# Fitting a helical minibinder to glutaredoxin-2

The target is mitochondrial glutaredoxin-2: MPDVVNQPIWPSIVLRSKGPYKMGNAGPSGPADMESAEAKYIQQTVKDNCVVIFSKSYCPYCDEADKIFKRLQVQTTKIELDDRKDGEKLQNILGHMTDAYTVPRVFVNGKCIGGASETKQLHKKGQLEELIKQCGMCS

The starting design is a minibinder of 91 residues: DEESRELRERAFTLVEEVIQALNEAIEMLKDAEDDEGLRKYREYFIKTRERLIEIRDRMKRVRLSDEELEDILILANNALIDIAQAVELKQ

Backbone model:
């Protein structure tokens, strides 16, 4: 484990962190999560829109991802989780779906491409434009 | 029952720990006004701390349902994730 005690400005949270609390003593776990209203909303949104960014308005990483698509002049569907009553539940489900709980969660053509770092790398390689082009070909 | 009592104890403990972590994060970020992203994180952490303090005080007065306790755990875990991202960004 990193020795965070050598960094006096580091919050003690890293020293006490055990990772996310494991949800529930779920009876019918697994497939039941995909039947929730929140899971259906995510699935429909990423199906209906070429580029979807699940975001928080205060997150600079989300701004970075959004700027990349703006430079490509690509329309995005941005879901600001901190502006929604169900935002915490959506973030939790996105975490289960994509194995990452951080924002942004970026979807192109119905598939998660990751967060800001992954979006930036795909853009640098010219691969992001190729993924976006596929949205019109699958309709 | 015993599972519900354990869930309540876990939720209360996590809420108290996250309130303390938010206090530390808010203080750590007090000098970050020149970075709009860190300033926005600090504002959000202040709001989140107030929500968790209200929740903690309510948990002392009222027995919450298991569903409410699970929602509280989600909120608290998301706050920890946000704190970790802000700390990473400040470095």
């Amino acid at each position: 484990m990193p020795d965070v005690v050598n960094q006096p400005i580091w919050p003690s949270i890293v020293l006490r962190s055990k990772g996310p609390y494991k949800m529930g003593n779920a009876g019918p776990s697994g497939p039941a999560d995909m039947e929730s209203a929140e899971a259906k909303y995510i699935q429909q949104t990423v199906k209906d829109n070429c580029v979807v960014i699940f975001s928080k308005s205060y997150c600079p990483y989300c701004d970075e991802a959004d700027k990349i698509f703006k430079r490509l002049q690509v329309q995005t569907t941005k879901i600001e989780l901190d502006d929604r009553k169900d935002g915490e539940k959506l973030q939790n489900i996105l975490g289960h779906m994509t194995d990452a709980y951080t924002v942004p969660r970026v979807f192109v053509n119905g598939k998660c491409i990751g967060g800001a770092s992954e979006t930036k790398q795909l853009h640098k390689k010219g691969q992001l434009e190729e993924l976006i082009k596929q949205c019109g070909m699958c309709s | 029952d015993e599972e519900s009592r354990e869930l309540r104890e876990r939720a209360f403990t996590l809420v108290e720990e996250v309130i303390q972590a938010l206090n530390e994060a808010i203080e750590m970020l007090k000098d970050a006004e020149d970075d709009e992203g860190l300033r926005k994180y600090r504002e959000y952490f202040i709001k989140t701390r107030e929500r968790l303090i209200e929740i903690r005080d309510r948990m002392k007065r009222v027995r919450l349902s298991d569903e409410e306790l699970e929602d509280i755990l989600i909120l608290a875990n998301n706050a920890l994730i946000d704190i970790a991202q802000a700390v990473e960004l400040k470095q």

The site spans several patches of the target. Near its N-terminus lie Trp10, Ile13 and Tyr21. Lys56, Tyr58 and Cys59 sit in a loop leading into a helix at Pro60 and Tyr61. Another target helix presents Glu88, Lys89, Gln91 and Asn92, and a further loop supplies Tyr101, Thr102 and Val103. The binder's first helix faces the N-terminal patch, its second meets target Tyr58 and Glu88, and its third runs across the site.

All structures and binding outcomes here come from computation, and none has been measured. Each step makes a swap in the baseline, meaning the best design so far, and only favorable swaps are carried forward.

## Polar side chains around the site

What does Q20E do on the binder's first helix? It is computed to be neutral, and the baseline stays. Neither glutamine nor glutamate keeps a steady contact with the target here, so the new negative charge probably has little to attract or repel.

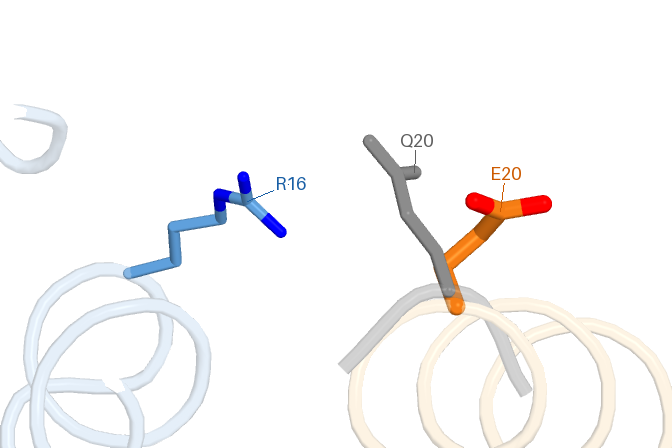
Q20E near target Arg16, with the old side chain in gray, the new one in orange and the target in blue. In every panel, a dashed line is a polar contact in that particular model; the discussion ignores those that don't recur across predictions.

How does the same chemistry fare on the third helix, as Q85E? This swap is computed to be unfavorable and is dropped. Binder Gln85 rests against target Thr102 and hydrogen bonds to the backbone of Val103. Its amide can donate a hydrogen bond, which a charged glutamate cannot. That may be the cause, although the variant cannot be placed reliably enough to tell.

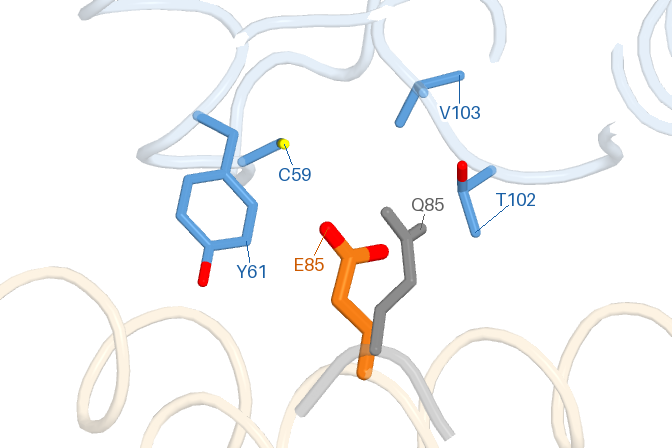
Q85E with target Cys59, Tyr61, Thr102 and Val103.

What about K40F, an aromatic ring on the second helix? It is computed to be strongly unfavorable, so Lys40 remains. The lysine lies against target Tyr58, while the phenylalanine version has no dependable placement on the target. A flexible chain with a charged tip may fit beside that tyrosine in a way a rigid ring cannot.

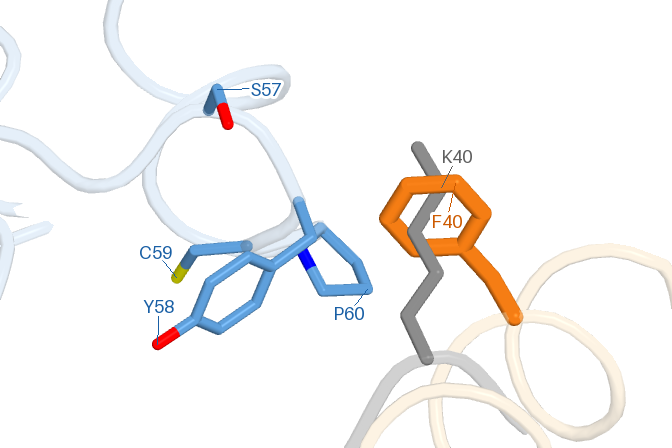
K40F beside target Ser57, Tyr58, Cys59 and Pro60.

## Around target Tyr21

Does L73S, which shrinks a side chain on the third helix, make a difference? The step is computed to be neutral and is not kept. Binder Leu73 leans on target Tyr21, whereas serine only grazes it. This hydrophobic contact seems to contribute little.

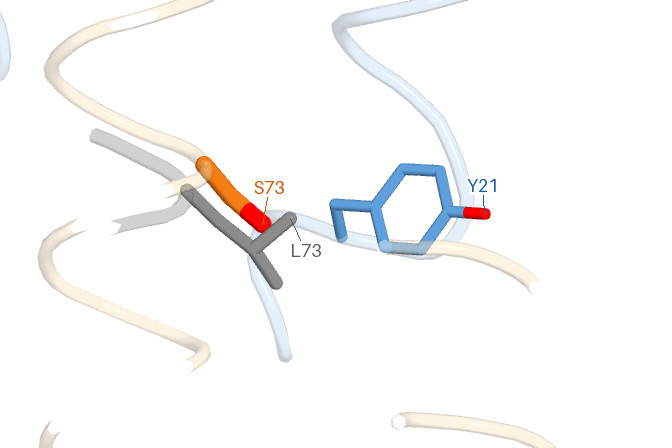
L73S next to target Tyr21.

And L7R, early in the first helix? This too is computed to be neutral, leaving the baseline unchanged. Binder Leu7 has no lasting contact with the target, and the longer arginine reaches target Met23. Gaining a contact does not necessarily improve predicted binding.

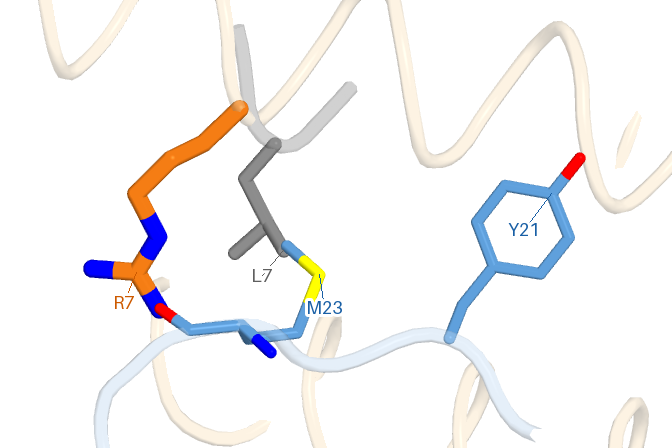
L7R with target Tyr21 and Met23.

## Beside target Pro60 and Pro11

What happens with L89F, near the end of the third helix? The swap is computed to be favorable, and it enters the baseline. Binder Leu89 touches target Pro60. Phenylalanine meets both Pro60 and Tyr61, and the binder shifts its position. Flat aromatic faces sit well against proline and tyrosine rings, which plausibly accounts for the gain.

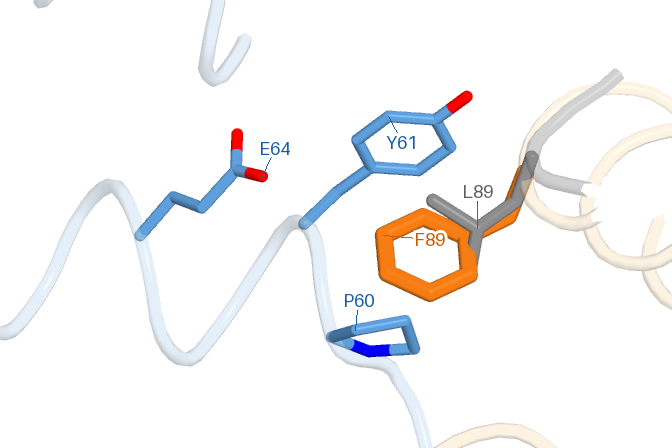
L89F with target Pro60, Tyr61 and Glu64.

How does the first helix respond to A25L? Leucine is computed to be favorable and is carried forward with Phe89. Binder Ala25 has no steady partner, and Leu25 only brushes target Pro11, but the binder resettles. Its Glu17 now meets target Ile13, its Asn78 hydrogen bonds to target Glu88, and its Ile83 reaches target Pro11. The benefit may owe more to this new seating than to leucine's own contact.

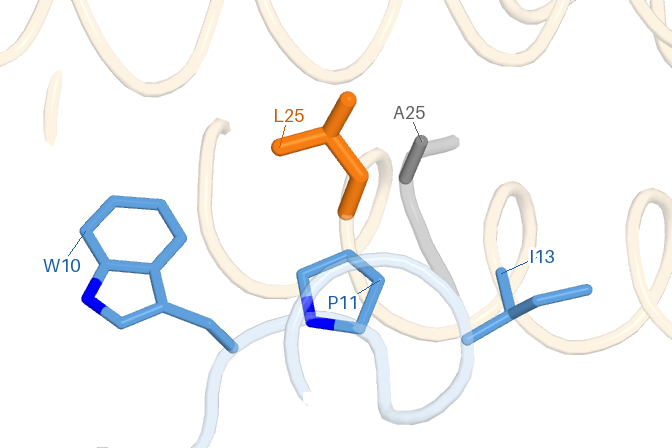
A25L near target Trp10, Pro11 and Ile13.

## The target's Glu88 helix and the Tyr58 and Thr102 loops

Does removing a single carbon matter, as in I74V on the third helix? It is computed to be unfavorable, and Ile74 stays. Both side chains contact target Glu88 and Asn92, though with valine, binder Ile83 loses target Pro11. Valine may fill the space less fully, but its unchanged partners leave the cause uncertain.

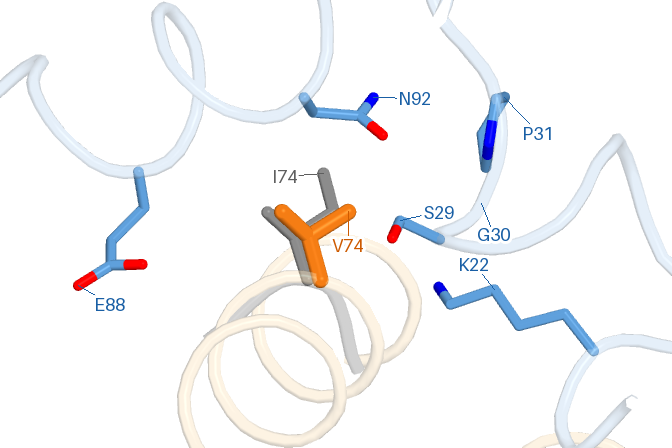
I74V with target Glu88, Asn92, Lys22 and Pro31 among the residues drawn.

What comes of Y41F, which takes a hydroxyl off the second helix? The result is computed to be unfavorable, so tyrosine is retained. In the current baseline, binder Tyr41 sits against target Pro60. Phenylalanine touches Tyr58 as well, and binder Asp71 gains a salt bridge to target Lys89. However, the backbone hydrogen bond from binder Phe89 to target Tyr61 disappears, a loss that may outweigh those additions.

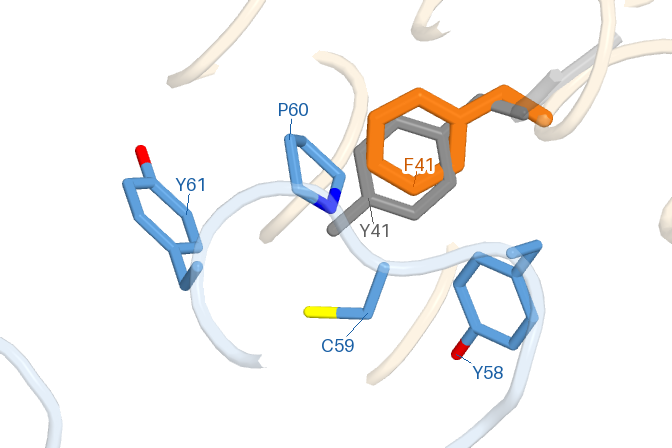
Y41F beside target Tyr58, Cys59, Pro60 and Tyr61.

How does D82Y play out on the third helix? It is computed to be strongly unfavorable and is discarded. Binder Asp82 forms a salt bridge with target Lys56, and with tyrosine there is no trustworthy bound arrangement. The swap removes a complementary charge and adds a bulky ring, and either could be responsible.

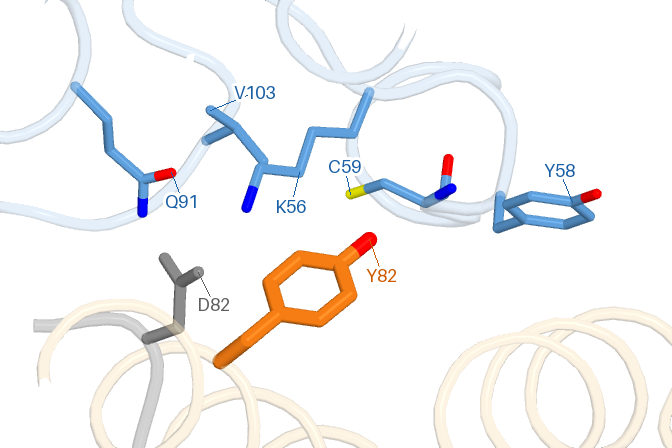
D82Y among target Lys56, Tyr58, Cys59, Gln91 and Val103.

What if a nearby amide is shortened, through Q85N? This step is computed to be strongly unfavorable, and glutamine stays. Binder Gln85 now contacts target Tyr61 and Thr102 while hydrogen bonding to the Val103 backbone. Asparagine keeps only Thr102. Elsewhere, binder Lys40 loses target Tyr58 and binder Arg10 picks up target Met23. Taken with Q85E, this suggests that the position needs both an amide and the length to deliver it.

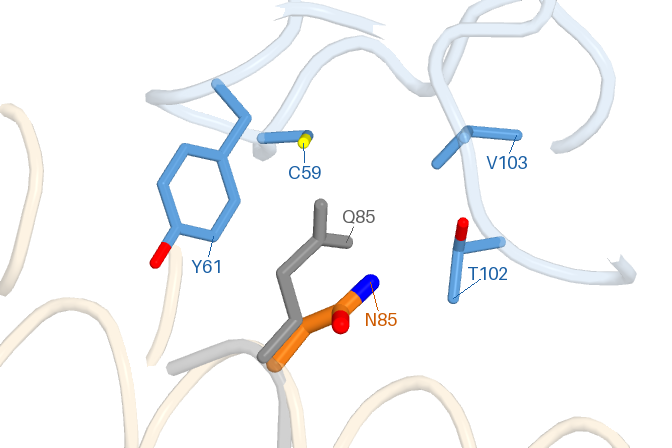
Q85N with target Cys59, Tyr61, Thr102 and Val103.

## Nonpolar positions on the binder's first and third helices

What does a ring do at another third-helix leucine, in L80F? It is computed to be neutral and is not adopted. Binder Leu80 contacts target Ile13, while phenylalanine meets Ser17 instead. Binder Glu17 and Ile83 also lose their respective contacts with target Ile13 and Pro11, so neither pairing appears essential.

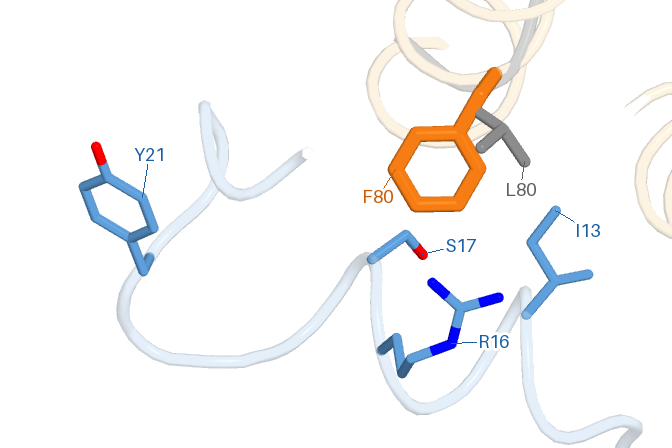
L80F with target Ile13, Arg16, Ser17 and Tyr21.

How does an unbranched chain compare, in I74M? Methionine is computed to be unfavorable, and the baseline holds. It keeps isoleucine's partners, target Glu88 and Asn92, and adds Lys89. Binder Leu25 also gains target Trp10, and binder Tyr41 gains target Cys59. Against that, binder Asn78 loses a hydrogen bond to target Glu88, and the contacts from binder Glu17 and Ile83 vanish again. Since both a shorter and a longer chain do worse, isoleucine's particular shape probably matters.

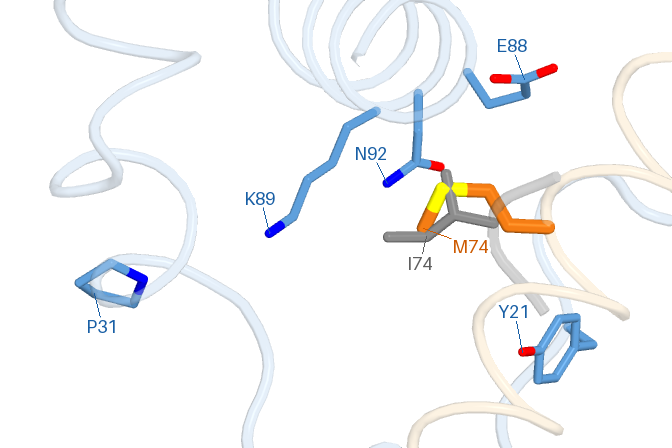
I74M with target Tyr21, Pro31, Glu88, Lys89 and Asn92.

Does moving a branch point change anything, as L25I does on the first helix? The swap is computed to be unfavorable, so Leu25 stays. A faint contact with target Pro11 gives way to a faint one with Ile13, and binder Ile83 parts from target Pro11. These contacts explain little. Isoleucine branches next to the backbone and generally suits helices less well than leucine, which could alter the seating.

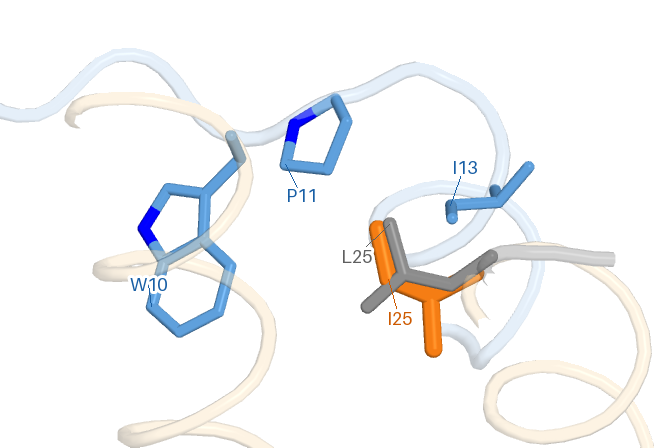
L25I near target Trp10, Pro11 and Ile13.

What follows from I81T, a smaller and more polar residue on the third helix? It is computed to be favorable, and Thr81 joins Leu25 and Phe89 in the baseline. Like isoleucine, threonine lies against target Tyr101 and Thr102. Binder Asp82 gains a hydrogen bond to target Gln91 and binder Leu73 reaches target Pro28, while binder Ile83 lets go of target Pro11. Less bulk against this partly polar loop may allow neighboring residues to settle better.

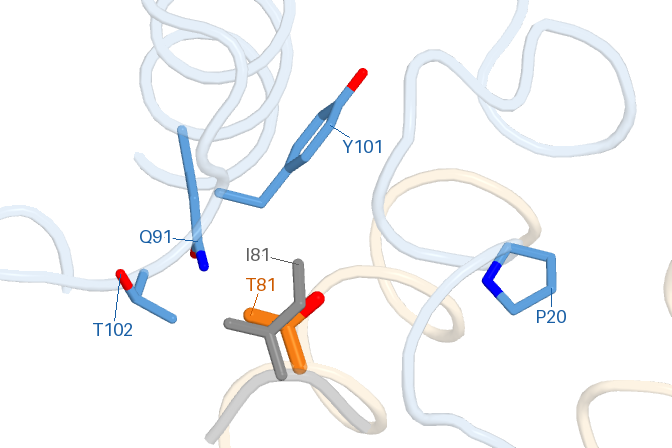
I81T with target Pro20, Gln91, Tyr101 and Thr102.

## Facing target Trp10 and Tyr58

What is the effect of M28I, late in the first helix? It is computed to be neutral, and methionine remains. Binder Met28 rests on target Trp10, whereas isoleucine just skims Pro11. The design apparently does not depend on this position reaching the tryptophan.

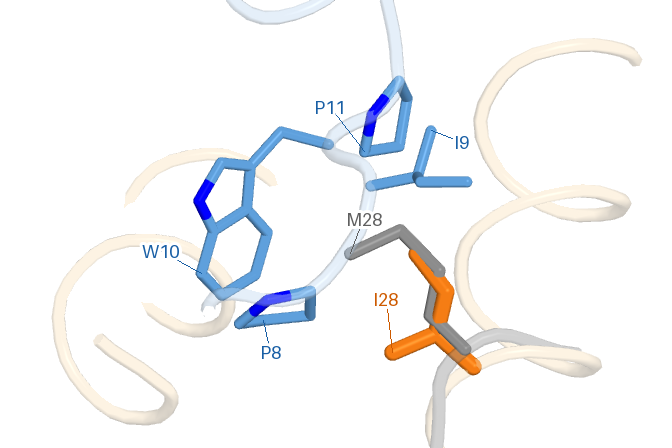
M28I beside target Pro8, Ile9, Trp10 and Pro11.

And leucine in the same place, M28L? Again the step is computed to be neutral, with no change of baseline. Leucine preserves methionine's contact with target Trp10. Because it fares like isoleucine, which lacks that contact, the position seems tolerant of hydrophobic side chains of about this size.

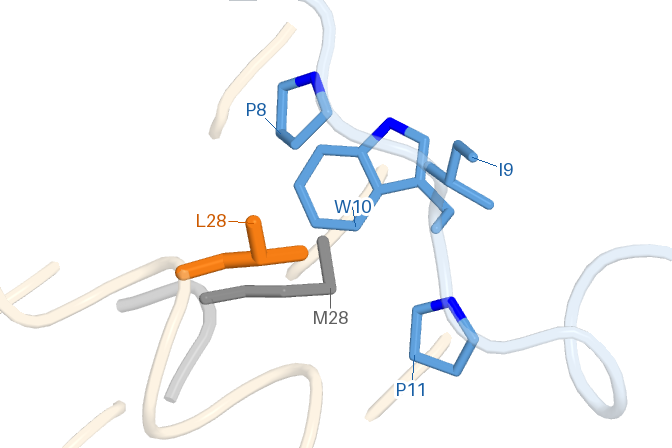
M28L beside target Pro8, Ile9, Trp10 and Pro11.

What happens when Y44A removes a ring from the second helix? Alanine is computed to be favorable and becomes part of the baseline. Binder Tyr44 contacts target Tyr58, and so does Ala44, with just a methyl group. The contacts do not explain the gain, though the larger ring may crowd the target's tyrosine.

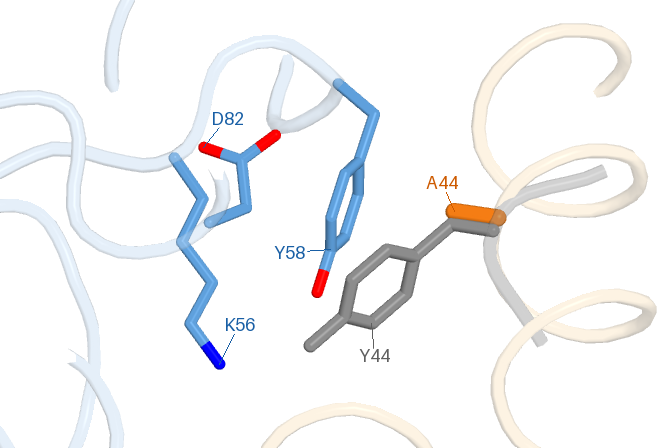
Y44A with target Lys56, Tyr58 and Asp82.

How does E24T, which removes a charge from the first helix, turn out? It is computed to be neutral and is left out. Binder Glu24 lies against target Trp10 in this baseline. With threonine the binder shifts, and both its Thr24 and its Met28 meet target Val4. The N-terminal patch seems to accept more than one arrangement.

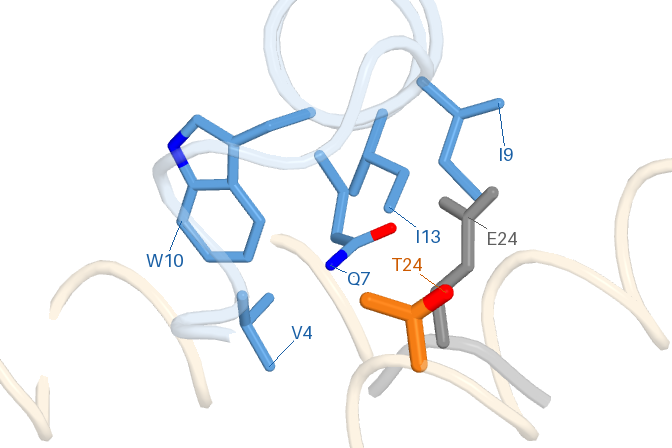
E24T with target Val4, Gln7, Ile9, Trp10 and Ile13.

## The whole interface

The best design carries A25L+Y44A+I81T+L89F: DEESRELRERAFTLVEEVIQALNELIEMLKDAEDDEGLRKYREAFIKTRERLIEIRDRMKRVRLSDEELEDILILANNALTDIAQAVEFKQ

Relative to the start, this combination is computed to be strongly favorable, and its interface is predicted with confidence.

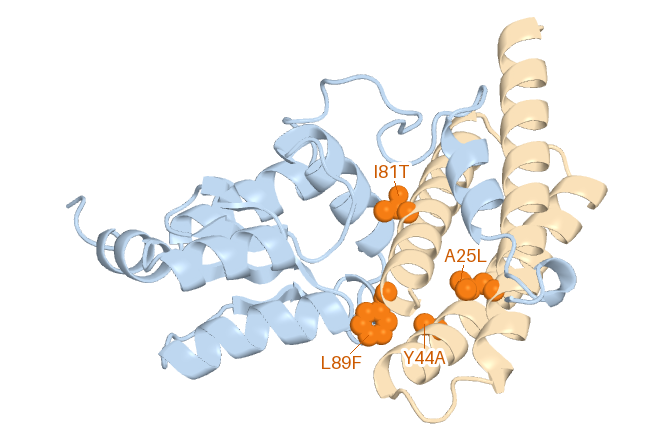
The final complex, with the target in pale blue, the binder in pale orange and side chains that differ from the start as orange spheres.

The predictions favor a binder whose third helix carries closely matched polar groups. Binder Asp82 pairs with target Lys56 and hydrogen bonds to Tyr58, while binder Gln85 extends its amide to the backbone of target Val103. Around them, the preferred residues are isoleucine at 74 against target Glu88 and Asn92, a compact threonine at 81 against target Tyr101 and Thr102, and an aromatic ring at 89 against target Pro60 and Tyr61. Binder Arg51 and Asn78 also engage target Glu88, although no swap tests them.

On the second helix, facing target Tyr58 and Pro60, predicted binding is best with lysine at 40, tyrosine with its hydroxyl at 41 and a small alanine at 44. On the first, it is best with leucine at 25, which rests against target Trp10 in the final complex. Binder positions 7, 20, 24, 28, 73 and 80 tolerate the swaps tried.

The predictions argue most strongly against an aromatic ring in place of binder Lys40 or Asp82, and against shortening Gln85. They also disfavor a negative charge at 85 and several swaps that look conservative: valine or methionine at 74, isoleucine at 25 and phenylalanine at 41.